The target was a protein from Comamonadaceae containing a co-chaperone DjlA N-terminal domain. Its sequence, possibly just one domain, was: MRSYPCNSPRAAARVVALTALADGHISPSELGALDRLEAAARLGLSSAELQQVVQHLSEDLVATAYAQWGTACQIDPAVLQSLMAEVTDPALRVVTLELCAQVAQADFHVTDAEHGLVRTASRRWSLDDPLLQPPR

The site was a mostly helical surface, approached by this starting nanobody: QVQLVESGGGMVQPGGSLRLSCAASGFTFRNYLMSWVRRAPGKGPEWVSVISSRSGISSYADSVEGRFTISRDNAKNTLYLQMNSLKPEDTALYYCARYKEGSYPSPDYWGQGTQVTVSS

Computed backbone of the complex, before any changes:
């Protein structure tokens, strides 16, 4: 996994992008959701920068899977923990988690992988799980 | 144009409760992440709590966790802070603050504040 500066827009965007890459591939539906949610602008990135983050994450996940292969296609918990460690600011954590939950809900189906990712981020950031609470 | 007007402060005994309000105008309130920041006498600003724009996701400083509750009413353009079990160390000027998209971790605007004093 490459490193981004702590609390940078790219660090937060990568956590959101991980939700969109639920099985190692981003679908047209998930790309559409990122655009409709204005995820790039909300995190302070251009659309091209967000696309680059998604591409780089996909590349890094492939490299990590080969290096840490123990189960097929699942994100290593240590990798997930390292990504979330780059986001320490409470405000950035809240906007990032909100976006993750919105991406997961975009097609009215939250996969087990998406739910697990949102739950993990909620627990490690000491936030309430947004998928267990209705939007306000 | 952008205005954040805090109210609801006052003097209260230890163990008491107060509810702060922040009236927002001049921007589309429901699109902005909002927070409470406080400044105790002789100290710099201390972040207290933050709430997401629409999802009710909230976070609290360790010193207020379990005692304070942040909430918002997007239909009324109003941010709230319910403060329970107040302690003398909660004495401070409390500011309502907003975050412009992409400006994390720093708020881009805050009001004049409302004074909370907790003393016997």

Numbering is sequential along each chain, not by antibody convention. All structures and binding outcomes here were computed, not measured.

On the target, Pro90, Ala91, Leu92, Val94 and Val95 formed a hydrophobic patch. The nanobody's second binding loop, CDR2, lay against target Glu98, while its third, CDR3, reached toward target Glu38 and Arg42. Each round swapped binder residues in the best design so far and was judged against that design.

## Round 1

First came Ile57Val/Ser59Val, in CDR2. Ile57 had rested against target Val94, Leu97, Glu98, Leu127 and Pro130, while Ser59 only grazed the surface. The variant ranked far worse and could not be placed reliably. Valine may have underfilled isoleucine's space, though neither swap was tested alone.

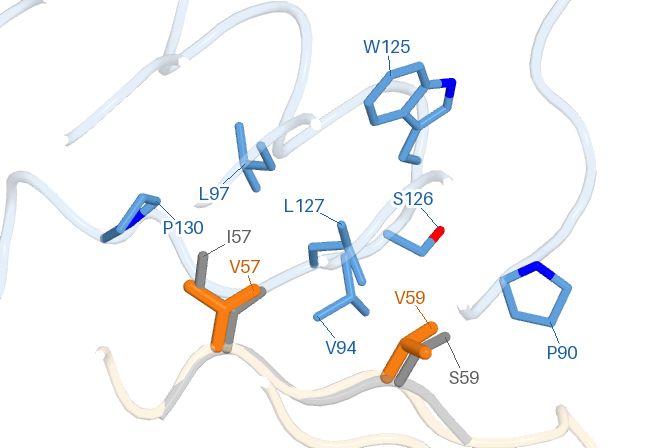
Ile57Val/Ser59Val is shown near target Val94 and Leu127, with old side chains gray, new ones orange and target residues blue. Here and below, any dashes link polar atoms that lie close in one sampled model; some don't hold up in repeat predictions, and the text doesn't count them.

## Round 2

Next was Ser53Glu/Ile57His/Glu101Ser. Ser53 had hydrogen-bonded to target Glu98, Ile57 filled its largely hydrophobic niche, and Glu101 touched target Ala41 and Arg42. The calculation strongly disfavored this combination. Glu53 formed a salt bridge with target Arg42 but sat near negative Glu98, His57 kept only part of isoleucine's packing, and Ser101 hardly reached the target. Repulsion and lost packing probably outweighed the bridge.

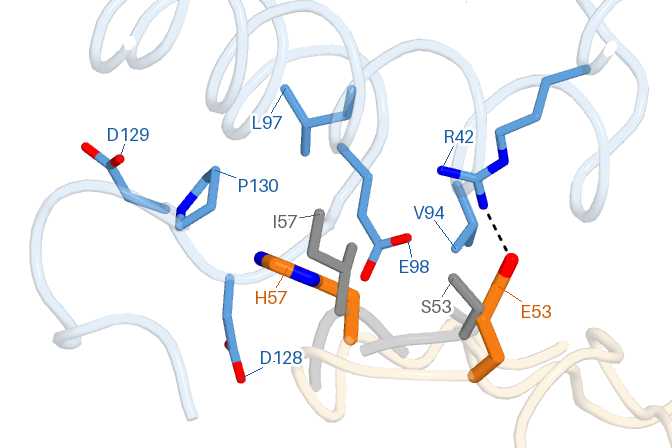
Ile57His and Ser53Glu appear with target Arg42, Glu98 and Pro130.

## Round 3

Tyr104Trp enlarged a CDR3 ring lying on target Ala91, Leu92 and Val95. Predicted binding was much weaker. Tryptophan touched the same residues, so the contacts did not explain the drop.

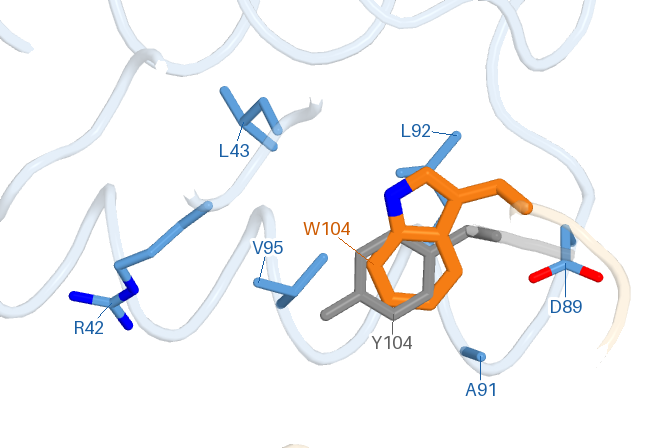
Tyr104Trp is shown beside target Ala91, Leu92 and Val95.

## Round 4

Arg54Ser/Ile57Phe changed the arginine whose backbone bonded to target Glu98, and the isoleucine against target Leu97. It ranked worse. Ser54 added a hydrogen bond and Phe57 spread further, but binder Ser55 lost its hold on target Glu98, backbone bond included. The bulky ring may have displaced the loop.

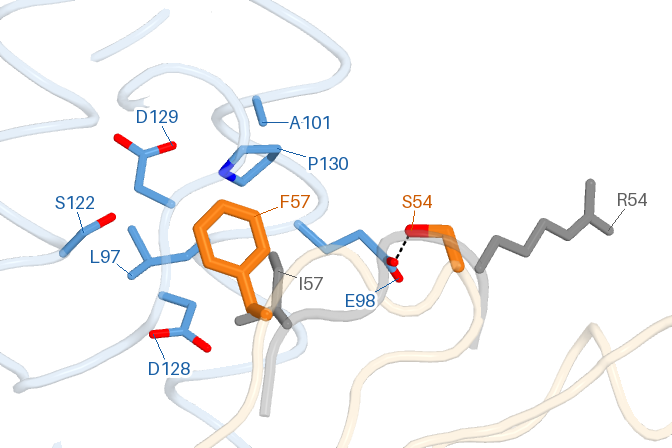
Ile57Phe and Arg54Ser appear near target Leu97, Glu98 and Pro130.

## Round 5

Arg54Lys/Ser58Ala/Tyr99Trp involved both loops. The old residues had, respectively, bonded to target Glu98, brushed Leu127 and leaned on Ala91. By the model, binding became far less likely. No dependable pose emerged to show which swap was responsible.

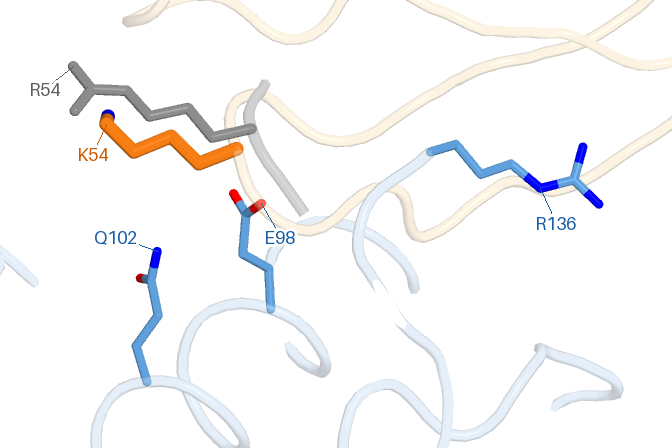
Arg54Lys is shown with target Glu98, Gln102 and Arg136.

## Round 6

Ser53Lys/Ser59Lys/Tyr104Phe replaced a serine bonded to target Glu98, another at the interface's edge, and the tyrosine on the hydrophobic patch. This set ranked far worse. Its placement was uncertain, although long lysines might have crowded spaces that held serines.

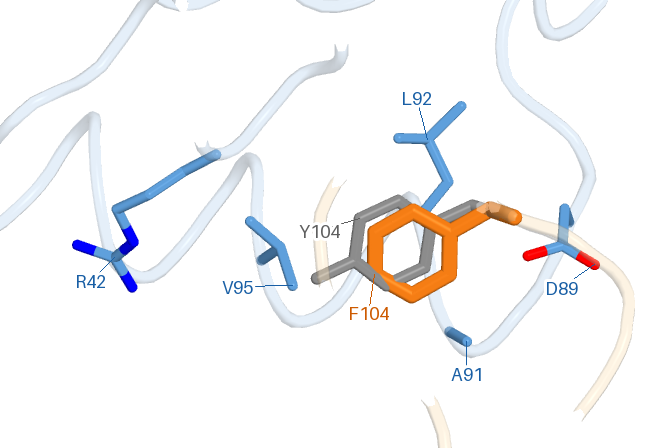
Tyr104Phe appears beside target Ala91, Leu92 and Val95.

## Round 7

Then came Val50Asp/Tyr104Trp/Pro105Arg. Val50 had touched target Pro90 and Ala91, Tyr104 the same patch, and Pro105 target Asp89. The swaps were predicted to diminish binding sharply, and gave no trustworthy pose. Burying aspartate is generally costly, but Tyr104Trp had already done badly alone.

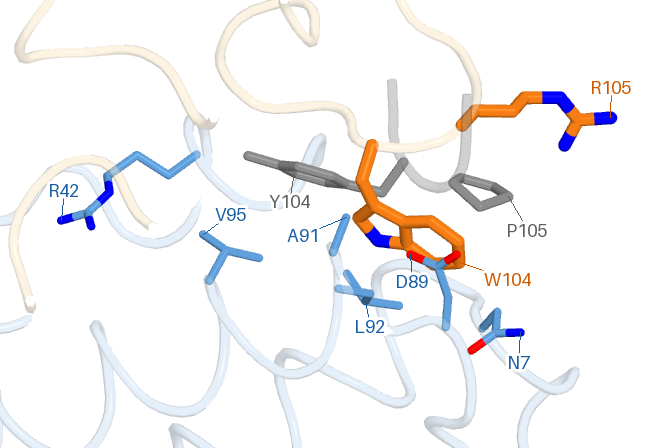
Tyr104Trp and Pro105Arg are laid onto the earlier design's pose, near target Asp89 and Leu92.

## Round 8

Ser52Lys/Ile57Trp/Tyr104Phe altered a serine hydrogen-bonded to target Glu98, along with the residues covering target Leu97 and Leu92. It was heavily disfavored by the calculation, leaving the starting nanobody as the best design so far. Without a reliable structure, overcrowding in CDR2 was only a guess.

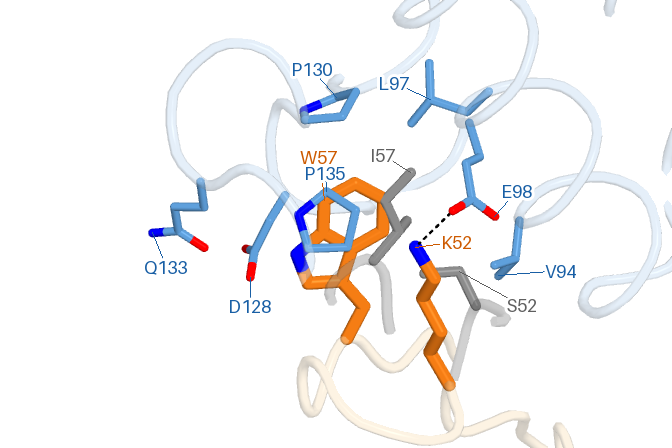
Ile57Trp and Ser52Lys are shown near target Val94, Leu97 and Glu98.

## Round 9

Ser53Gly/Glu101Arg removed a hydroxyl bonded to target Glu98 and reversed a negative charge near target Glu38. The pair ranked better and was carried forward. Arg101 made a salt bridge with target Glu38, despite lying against positive Arg42, while Gly53 scarcely touched the target. Binder Tyr104 gained a hydrogen bond to the backbone of target Arg42. Turning repulsion into attraction plausibly helped, though neither swap was isolated.

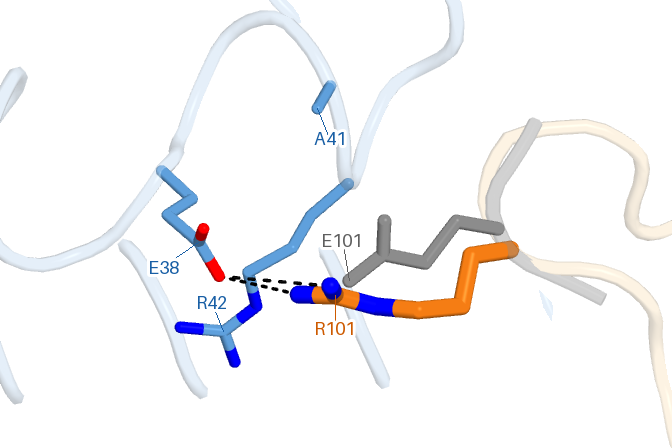
Glu101Arg appears with target Glu38, Ala41 and Arg42.

## Round 10

Arg54Gln neutralized a residue that held target Glu98 through its backbone. The variant was predicted to bind more tightly and became the best design so far. The backbone bond persisted, and the contacts offered no clear reason for the gain.

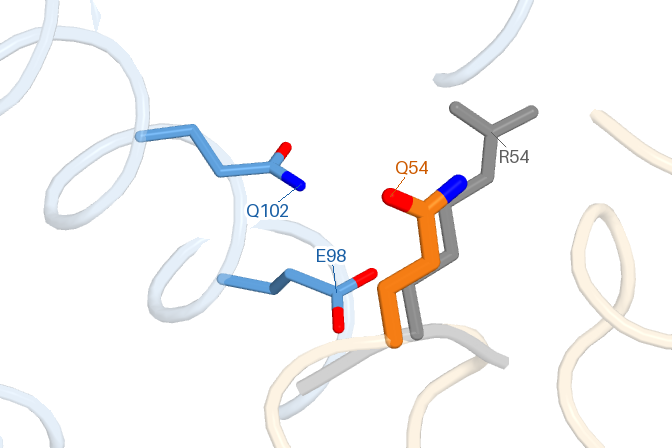
Arg54Gln is shown beside target Glu98 and Gln102.

## Round 11

Gly102Pro changed a CDR3 glycine bonded backbone to backbone with target Arg42. It ranked far worse. Proline, which lacks an amide hydrogen, rested on target Ala41 instead, and binder Tyr104 lost its bond to target Arg42 and its packing on Val95. The stiffer residue probably reshaped the loop.

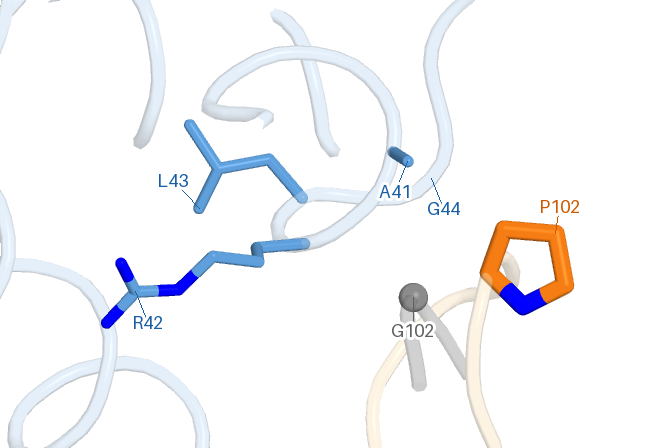
Gly102Pro appears near target Ala41, Arg42 and Leu43.

## Round 12

Arg30Ser shortened a CDR1 residue with no lasting target contact. The ranking was essentially unchanged, and the swap was not kept. Serine also stayed clear of the target, suggesting this position mattered little.

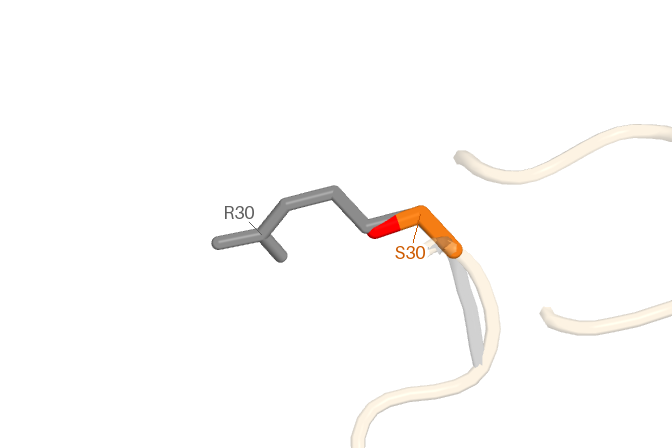
Arg30Ser is shown with no target residue close enough to draw.

## Round 13

Gly102Ala added just a methyl group where the binder met the backbone of target Arg42. The model made this variant much less likely to bind. Alanine only skimmed target Ala41, and binder Tyr104 traded its hold on target Arg42 and Val95 for Asn7 and Pro9. As with proline, the loop seemed to need glycine's smallness or flexibility.

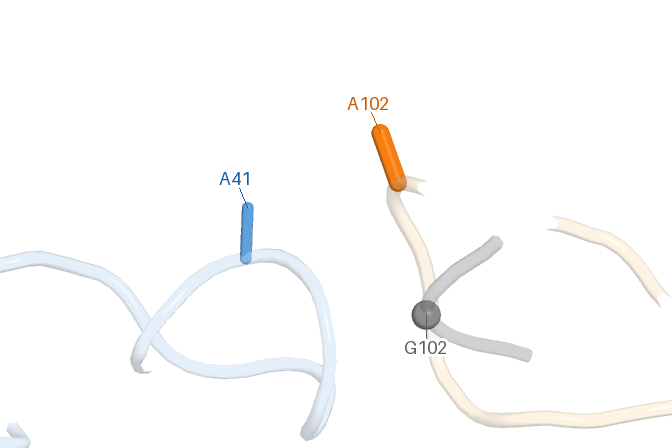
Gly102Ala appears by target Ala41, with the old binder laid onto the new pose.

## Round 14

Ser55His/Ser59Phe/Tyr104Arg followed. Ser55 had bonded to target Glu98 through both backbone and side chain, Ser59 was peripheral, and Tyr104 linked target Arg42 with the hydrophobic patch. Predicted binding fell steeply, with no convincing pose. Placing a charge on that patch was one possible cause.

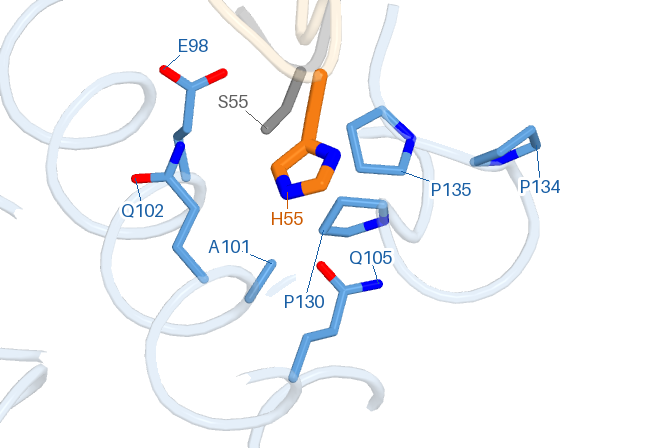
Ser55His is shown near target Glu98, Ala101 and Gln102.

## Round 15

Ser55Leu/Ser103Asp/Pro105Ser replaced that same serine on target Glu98, a CDR3 serine without steady contacts, and a proline just brushing target Asp89. The combination was predicted to boost binding and was kept. Leu55 gave up the side-chain hydrogen bond but retained the backbone one, and lay against target Glu98 and Gln102. Neither Asp103 nor Ser105 engaged the target steadily. Extra packing may have helped, as might indirect effects within CDR3.

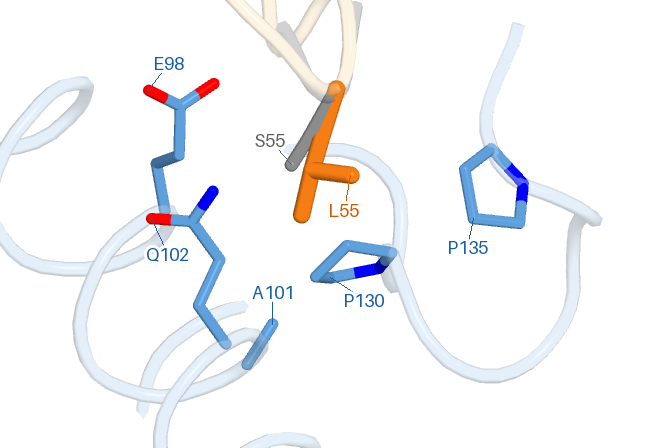
Ser55Leu appears with target Glu98, Ala101 and Gln102.

## Round 16

Tyr104Phe, now alone, removed the hydroxyl bonded to the backbone of target Arg42. It ranked about the same and was not adopted. Phenylalanine still covered target Ala91, Leu92 and Val95 and also reached Leu43, although both it and binder Gly102 now lacked bonds to target Arg42. Ring packing apparently mattered more than those bonds, which pointed to the other swaps in rounds 6 and 8.

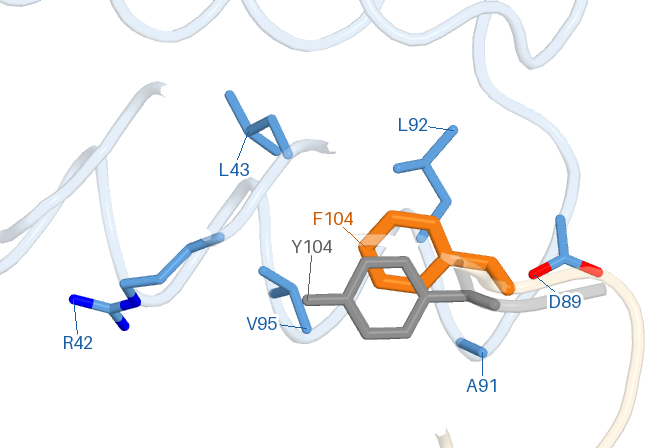
Tyr104Phe is shown with target Arg42, Leu43, Leu92 and Val95.

## What this target wants

The overall best came from round 15 and ranked far better than the start. It carried Ser53Gly/Arg54Gln/Ser55Leu/Glu101Arg/Ser103Asp/Pro105Ser, and its interface was confidently predicted. Its sequence was: QVQLVESGGGMVQPGGSLRLSCAASGFTFRNYLMSWVRRAPGKGPEWVSVISGQLGISSYADSVEGRFTISRDNAKNTLYLQMNSLKPEDTALYYCARYKRGDYSSPDYWGQGTQVTVSS

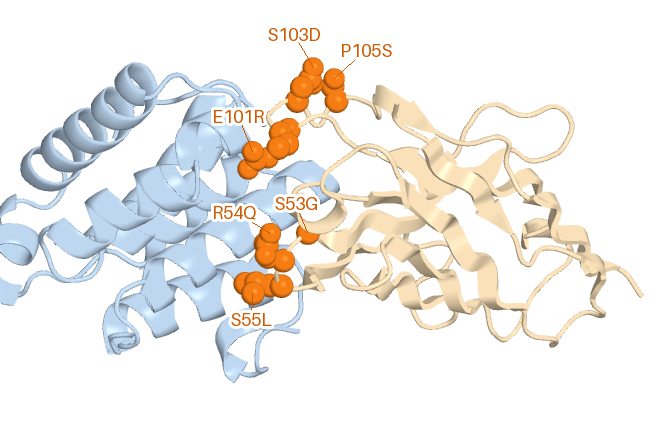
The whole final complex shows the target in pale blue, the binder in pale orange and the changed side chains as orange spheres.

The predictions favored a close hydrophobic fit bordered by polar contacts. Binder Leu33, Trp47, Val50 and Tyr99 covered the central patch, alongside isoleucine at 57 and tyrosine or phenylalanine at 104. Target Glu98 was held by binder Ser52 and the backbone at 54 and 55, where glutamine and leucine served well. In CDR3, the favored design placed a positive side chain at 101, facing target Glu38, and kept glycine at 102.

The calculations argued against replacing that glycine or putting tryptophan at 104. They also disfavored every combination that changed binder Ile57 or Ser59, or introduced charge at 50, 52, 53 or 104, although those swaps were never tested singly.